Mutational analysis of a minibinder against a heme-binding protein

The site on this heme-binding protein posed a mixed chemical problem. An exposed strand edge offered backbone groups to hydrogen-bond with, the helix beside it presented flexible, nonpolar methionines, and polar and charged side chains lay around both. A binder had to cover the nonpolar surface while accommodating its polar neighbours.

Target sequence: MSTHNDTPRPCMAIANQQLTLDQVQAAMKAMMEQAQATSETPVCMAIVDASGNMEAFAKMNNARVFTRRHAVRKAYTSAILGINSGDWGQNMSNIGQSVSENGDPMVTYEQGGVSIIKDGMILGGIGVGGIRGHNADEELAKVGLAAMGL

Starting binder, 68 residues: GIDYTVTEEIVDGVPTVVVTLKSDGDPFISDAELYDVEVEVDGNILTVTAIPKDDPDNPFLVYFFDDR

Predicted starting complex, target first:
Amino acid sequence: MSTHNDTPRPCMAIANQQLTLDQVQAAMKAMMEQAQATSETPVCMAIVDASGNMEAFAKMNNARVFTRRHAVRKAYTSAILGINSGDWGQNMSNIGQSVSENGDPMVTYEQGGVSIIKDGMILGGIGVGGIRGHNADEELAKVGLAAMGL
Amino acid sequence: GIDYTVTEEIVDGVPTVVVTLKSDGDPFISDAELYDVEVEVDGNILTVTAIPKDDPDNPFLVYFFDDR
């Protein structure tokens, strides 16, 4: 730390960024609207903070328990590891690591989780489950991320 | 719209707020000693806001919504 402080850094007032309620609500609204418009199957979504604590959760009617639980695990994985859950799973597969060797039962290797990162800091994660199609859950989670306006 | 009820029950000695949706059957359950619960309906989206009594600026949001 320099003691001569020639010029104060512009970002000193915002050293510890956290998700705001407005960001969470914007993401959830965008994802629910898109899911209602496009998905043929019940969708669930979750947003967690950087510690993995739930900020928001949404489910369509008749969503199955697996879908609900898995959306939360995808959000958690992306928040804790700072990488999209599908990318994490691909990385482990590429180096031959077994899914049974992870030490955290909440972590998942399945696509559908997206890391929320701003200025190199993990703010949390978004997870989506229930959409049919290749990486379709992840694509909806990206809609939520974009709506946050980071 | 969404048809729901809000009840207060004692579950294992804990005062509990229960929000039940007719269309889904999956209740939202919250400890009434720890959270204030607000419920709002807008179209086909029901929003349950759980507000921690000791940290009211950090609510937890739960949405139940119908398919299109």

All structures were computed, and every gain, loss or retention of binding was likewise a prediction rather than a measurement.

In the starting model, the binder's last strand paired with the target strand running from Glu55 to Met60. Binder Leu61, Tyr63 and Phe65 faced the adjoining target helix, while Phe60 and Phe64 lay on the opposite side of the strand. Each variant was built from the best design so far, the incumbent, and compared with it. All mutations were in the binder.

1. The first variant changed aspartate 24 to glutamate, isoleucine 45 to tyrosine and tyrosine 63 to isoleucine. Asp24 had formed a salt bridge with target Lys59, Ile45 had touched target Met32, and Tyr63 had lain against target Met28, Met32 and Ala58. Predicted affinity was lower, and the starting design remained the incumbent. Glu24 and Tyr45 added hydrogen bonds to the target's Asn62 backbone and Gln36, respectively, and Ile63 kept the tyrosine's partners. However, binder residues 59 to 61 lost contacts with target Leu21, Gln25 and Ala56, suggesting that this end of the strand sat less snugly.

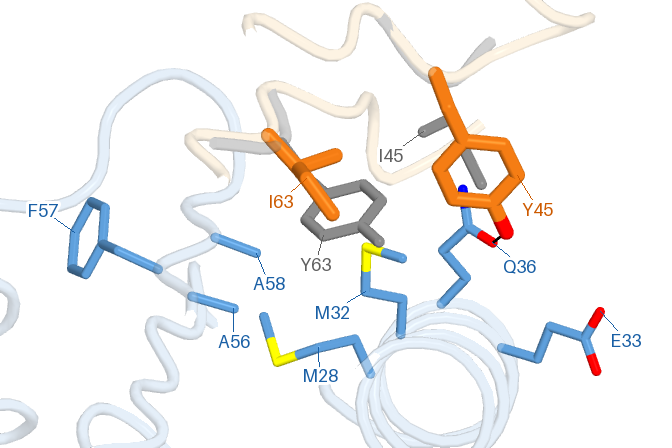
Tyrosine 63 to isoleucine and isoleucine 45 to tyrosine near target Met28, Met32 and Gln36, with old side chains gray, new ones orange and target residues blue. The close-ups each come from a single predicted structure, whose polar contacts are dashed; only those that persist from model to model count as bonds in the text.

2. Aspartate 26 to asparagine was combined with isoleucine 45 to leucine and leucine 61 to valine. Asp26 had paired with target Arg68, Ile45 with target Met32, and Leu61 with target Leu21, Gln25 and Ala56. The variant was rejected for lower predicted affinity. It could not be placed reliably on the target, so the lost charge and the altered nonpolar shapes all remained possible causes.

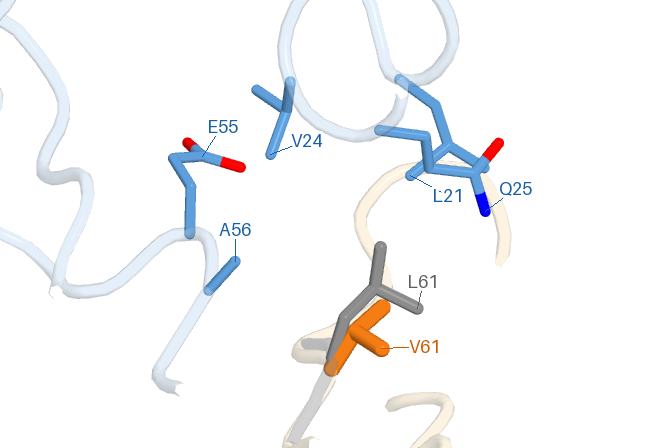
Leucine 61 to valine beside target Leu21, Val24, Gln25 and Ala56.

3. This variant carried aspartate 24 to tyrosine, phenylalanine 60 to leucine and valine 62 to alanine. Asp24 had bridged to target Lys59, Phe60 had covered target Met54, Glu55 and Ala56, and Val62 had grazed target Phe57. Predicted affinity was essentially unchanged, and the incumbent stayed. Leu60 kept target Met54 and Glu55, binder Ala62 and Phe64 settled against target Phe57, and Tyr24 met target Asn61, which lost its hydrogen bond to binder Ser23. Either the Asp24 salt bridge mattered little or the new packing offset the losses.

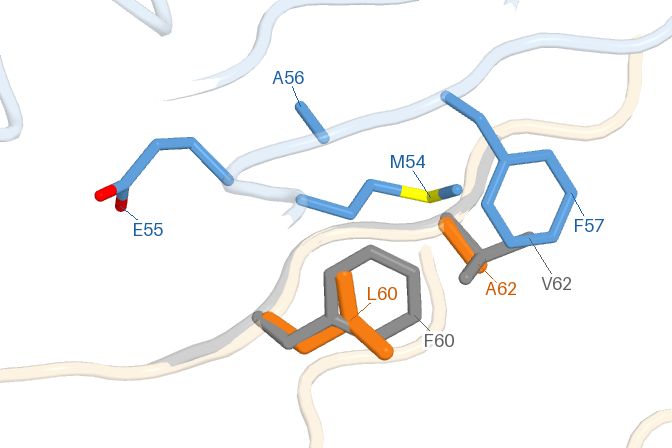
Phenylalanine 60 to leucine and valine 62 to alanine along target residues Met54 to Phe57.

4. Proline 27 to glutamine altered a strand residue with no persistent target contact. Predicted affinity rose, making this variant the incumbent. Gln27 also stayed clear of the target, but neighbouring Asp26 now touched target Lys59. Proline lacks a backbone NH and fits poorly in many strand positions, so its removal may have helped indirectly through the binder's own structure.

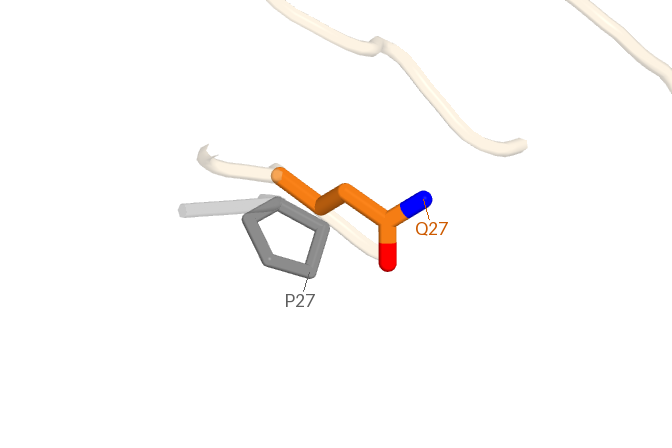
Proline 27 to glutamine, with no target residue close enough to be drawn.

5. Phenylalanine 60 to histidine, tyrosine 63 to arginine and phenylalanine 64 to tyrosine were introduced together. The original residues had contacted target Met54 and Glu55, the target's Met28, Met32 and Ala58 patch, and target Lys59, respectively. Predicted affinity was much lower, and the mutations were dropped. No dependable complex emerged. Placing a charged arginine against methionines was a plausible penalty, although it was not tested alone.

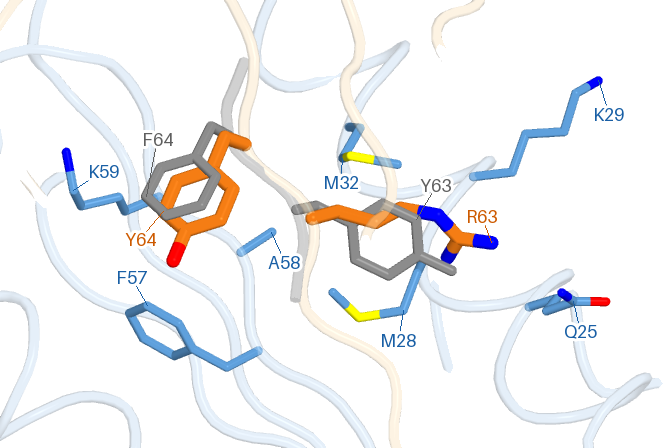
Tyrosine 63 to arginine and phenylalanine 64 to tyrosine near target Met28, Met32 and Lys59.

6. Isoleucine 45 to valine accompanied phenylalanine 64 to glutamine, at positions resting on target Met32 and Lys59, respectively. The incumbent was retained, as predicted affinity fell sharply. The binding geometry was uncertain. Both mutations removed nonpolar surface, and either could have been responsible.

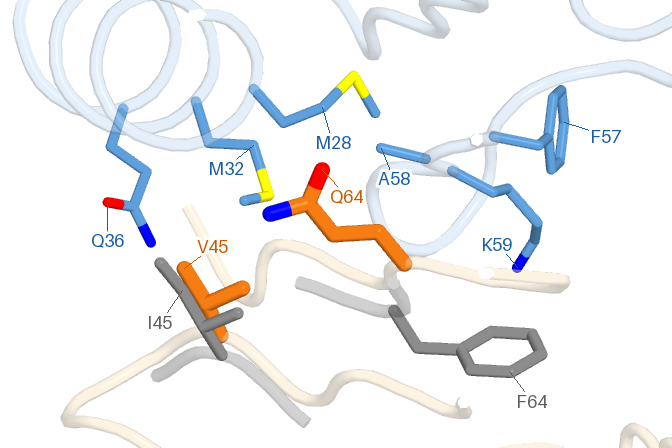
Phenylalanine 64 to glutamine and isoleucine 45 to valine, laid onto the earlier design's pose near target Met32 and Lys59.

7. The mutations were aspartate 24 to asparagine, leucine 61 to methionine and tyrosine 63 to histidine. Asp24 had paired with target Lys59, while Leu61 and Tyr63 had covered the target helix from Leu21 to Met32. This variant had far lower predicted affinity and was discarded. Its placement was too uncertain to assign contacts. Since variant 3 had tolerated losing Asp24, the strand mutations seemed the likelier cause.

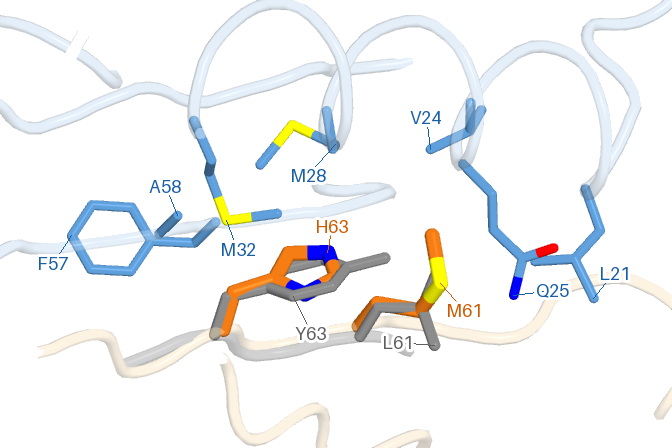
Tyrosine 63 to histidine and leucine 61 to methionine beside target Leu21, Gln25, Met28 and Met32.

8. Phenylalanine 60 to methionine was joined by phenylalanine 65 to isoleucine and aspartate 66 to alanine. Phe60 had touched target Met54 and Glu55, and Phe65 had nestled among target Met32, Gln36, Met45, Ala58, Lys59 and Met60. Asp66 had hydrogen-bonded to target Asn61 and, through its backbone, to target Gln36. Predicted affinity was higher, and the variant became the incumbent. Binder Met60 touched only target Met54, Ile65 no longer reached target Met45 or Ala58, and Ala66 merely brushed target Asn61. Binder Asn44 and Asp67 gained hydrogen bonds to target Gln36 and Asn61, respectively. The smaller residues may have let the strand and following loop settle better, but no single mutation could be credited here.

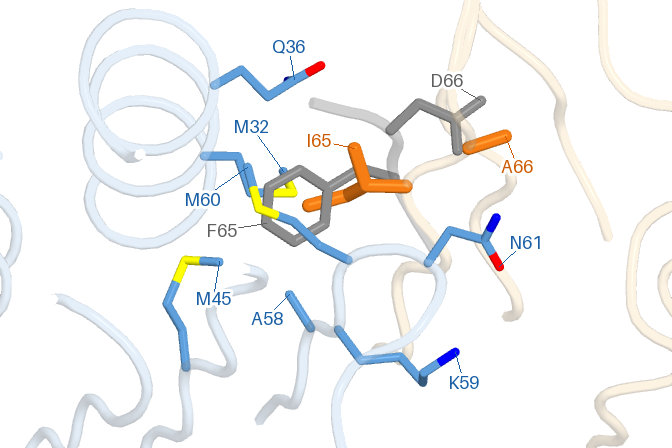
Phenylalanine 65 to isoleucine and aspartate 66 to alanine near target Met32, Gln36, Met60 and Asn61.

9. Tyrosine 63 to phenylalanine and isoleucine 65 to phenylalanine changed adjacent side chains that shared target Met32. The pair lowered predicted affinity and was not kept. Phe63 preserved the tyrosine's contacts, Phe65 regained target Met45 and Ala58, and the Ala66 backbone bonded to target Gln36. Binder Asp67, however, lost its hydrogen bond to target Asn61. That loss or the missing tyrosine hydroxyl may have outweighed the broader packing.

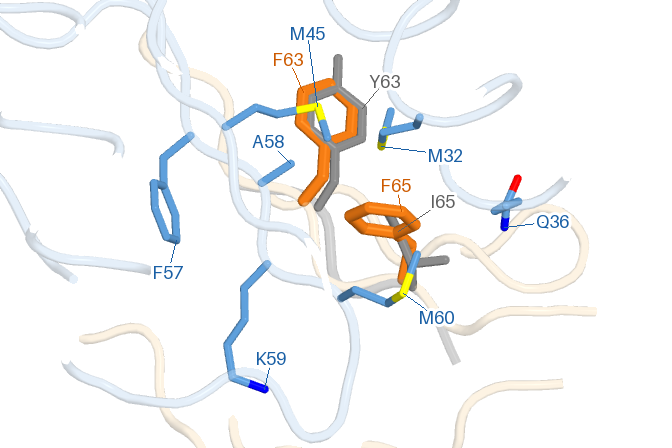
Isoleucine 65 to phenylalanine and tyrosine 63 to phenylalanine near target Met32, Met45 and Ala58.

10. Alanine 66 to isoleucine enlarged a loop residue that had only skimmed target Asn61. A steep drop in predicted affinity left the incumbent in place. No reliable binding mode was found. Aspartate and alanine had both been accommodated here, so the bulky, beta-branched isoleucine may have crowded the site or restricted the loop.

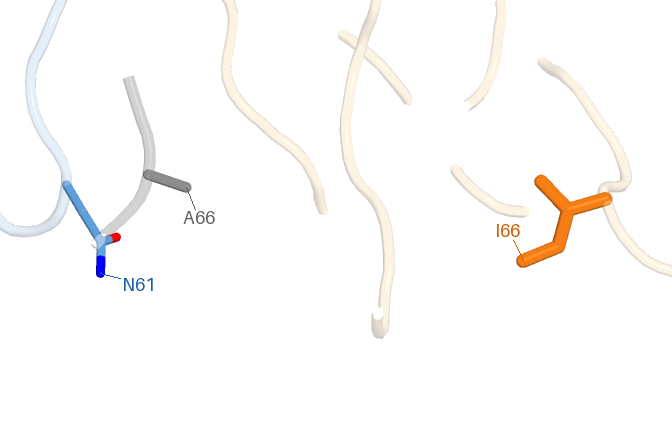
Alanine 66 to isoleucine, laid onto the earlier design's pose beside target Asn61.

11. Asparagine 44 to serine was paired with phenylalanine 64 to histidine. Asn44 had hydrogen-bonded to target Gln36, and Phe64 had lain against target Lys59. Predicted affinity declined, so neither was adopted. Ser44 kept the hydrogen bond, and His64 bonded to target Lys59 and touched target Asn61, but binder Asp67 lost its bond to that asparagine. The smaller, more polar ring may have covered the lysine's hydrocarbon chain less well, though the mutations were not separated.

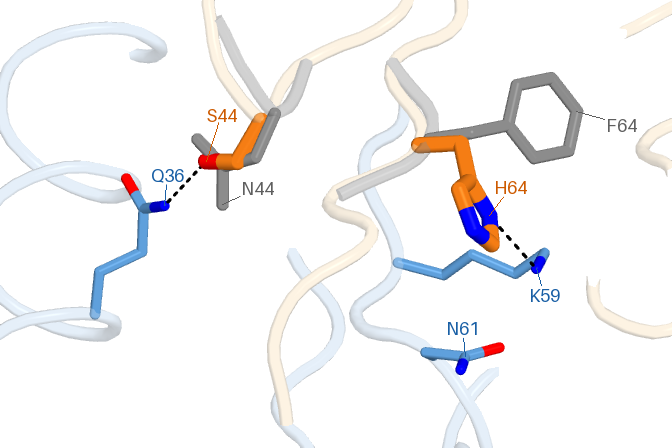
Phenylalanine 64 to histidine and asparagine 44 to serine with target Gln36, Lys59 and Asn61.

12. Isoleucine 45 to serine replaced a side chain that met target Met32 from a neighbouring binder strand. Predicted affinity was far lower, and Ile45 was retained. Ser45 made no lasting target contact, and the bond from binder Asp67 to target Asn61 disappeared. Serine was probably too short and polar to help cover the methionine.

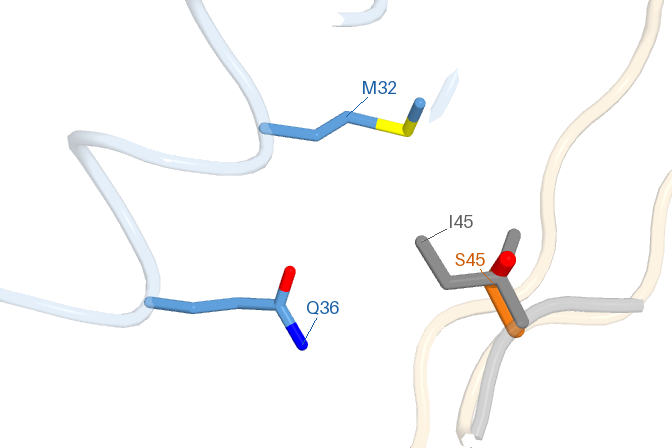
Isoleucine 45 to serine near target Met32 and Gln36.

13. Threonine 16 to lysine was made with phenylalanine 64 to tyrosine. Thr16 had no regular target partner, whereas Phe64 had rested on target Lys59. With higher predicted affinity, this variant took over as the incumbent. Lys16 remained off the interface and Tyr64 kept the lysine contact, so the contacts did not explain the gain or assign it to either mutation. The result did suggest that Tyr64 had not been the main liability in variant 5.

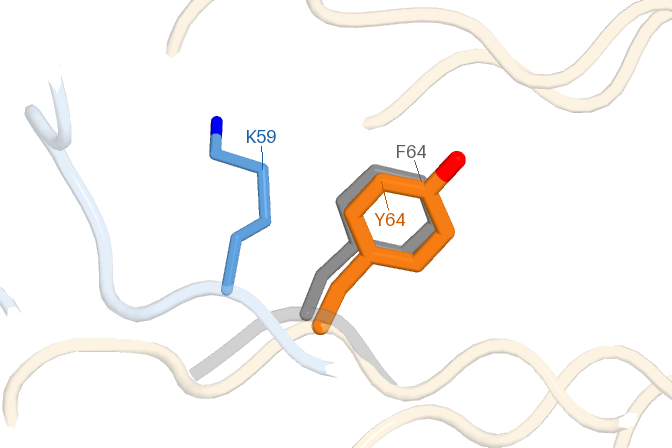
Phenylalanine 64 to tyrosine against target Lys59.

14. Isoleucine 65 to glutamine put an amide where the binder had touched target Met32, Gln36, Lys59 and Met60. The mutation greatly lowered predicted affinity and was rejected. Gln65 kept the strand pairing and hydrogen-bonded to target Gln36 and the target Met32 backbone. It lost packing against target Met32 and Lys59, however, and binder Asp67 lost its bond to target Asn61. The new hydrogen bonds apparently could not repay the cost of burying a polar group among methionines.

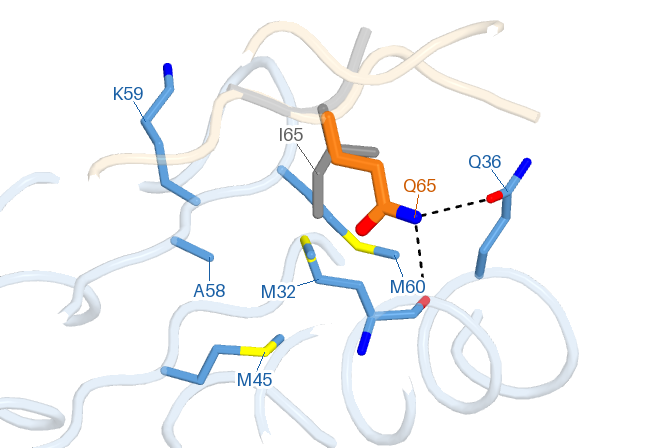
Isoleucine 65 to glutamine among target Met32, Gln36, Met45 and Met60.

15. Tyrosine 63 to tryptophan and isoleucine 65 to methionine altered the residues covering target Met28, Met32 and Met60. The incumbent stood, because predicted affinity was much lower. Both replacements kept their predecessors' partners, and binder Asp26 gained contact with target Lys59. Yet binder Ile45 parted from target Met32, and binder Leu61 from target Ala56. The larger ring or the longer chain may have pushed neighbouring side chains off the target.

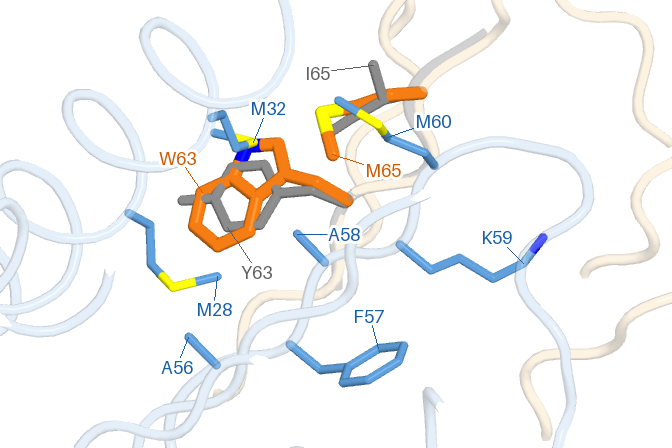
Isoleucine 65 to methionine and tyrosine 63 to tryptophan near target Met28, Met32 and Met60.

16. Tyrosine 64 to glutamine removed the ring lying on target Lys59. Predicted affinity dropped markedly, and the tyrosine stayed. As in variant 6, which also carried Gln64, the complex could not be modelled with confidence. This single mutation suggested that a broad aromatic face was needed against the lysine's hydrocarbon chain.

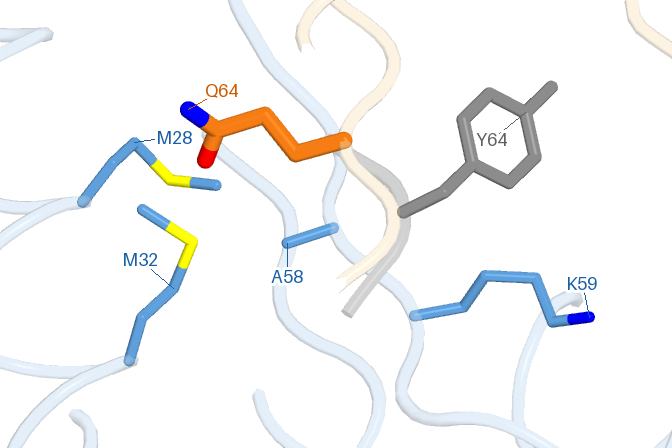
Tyrosine 64 to glutamine, laid onto the earlier design's pose near target Ala58 and Lys59.

17. Methionine 60 to phenylalanine restored the starting residue at a position touching only target Met54. Predicted affinity was lower, and the methionine was kept. Phe60 spread across target Met54, Glu55, Ala56 and Phe57, so lost contact did not account for the result. A flexible chain may have fitted this surface more easily than a rigid ring, and may thus have contributed to the gain in variant 8.

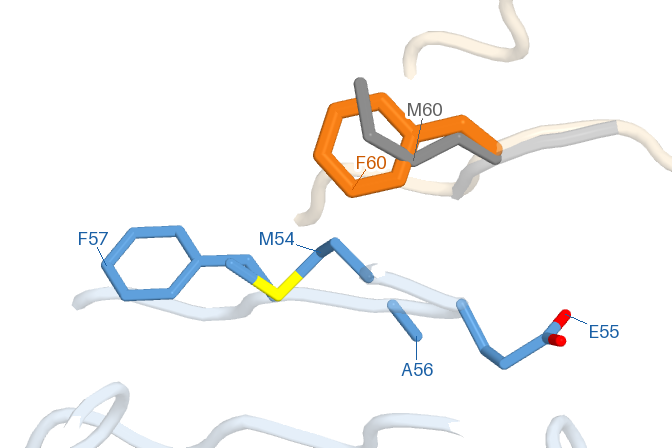
Methionine 60 to phenylalanine along target residues Met54 to Phe57.

The best design was variant 13, which had a confidently modelled interface and far higher predicted affinity than the start. It carried Gln27 from variant 4, Met60, Ile65 and Ala66 from variant 8, and its own Lys16 and Tyr64.

Final sequence: GIDYTVTEEIVDGVPKVVVTLKSDGDQFISDAELYDVEVEVDGNILTVTAIPKDDPDNPMLVYYIADR

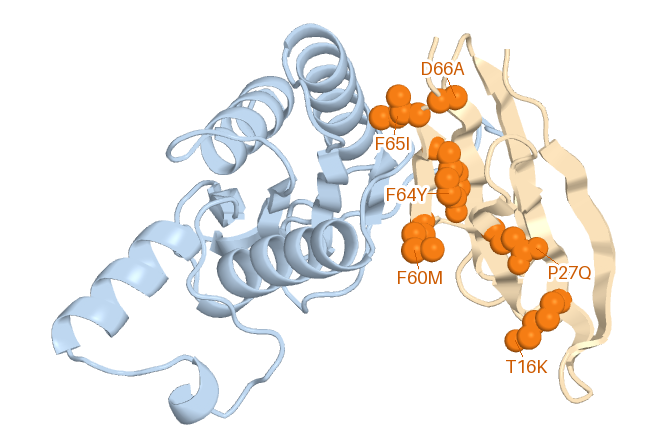
The final complex, with the target pale blue, the binder pale orange and side chains differing from the start as orange spheres.

For this target, the predictions favored a binder strand paired backbone to backbone with target Glu55, Phe57, Lys59 and Asn61 through binder positions 61, 63 and 65. On the helix side, they favored leucine at 61, tyrosine at 63 and isoleucine at 65, with isoleucine at 45 helping to cover target Met32. The preferences at 61 and 63 rested only on combined mutations. On the opposite face, they favored methionine over phenylalanine at 60, against target Met54, and a large aromatic residue at 64, against target Lys59.

At the rim, the best model had binder Asp26 in a salt bridge with target Lys59, and binder Asn44 and Asp67 hydrogen-bonded to target Gln36 and Asn61, respectively. The predictions disfavored proline at 27, serine at 45, glutamine at 64 or 65, and bulky isoleucine in place of alanine at 66. Overall, they favored closely fitting nonpolar side chains over added bulk or extra hydrogen bonds gained at the expense of packing.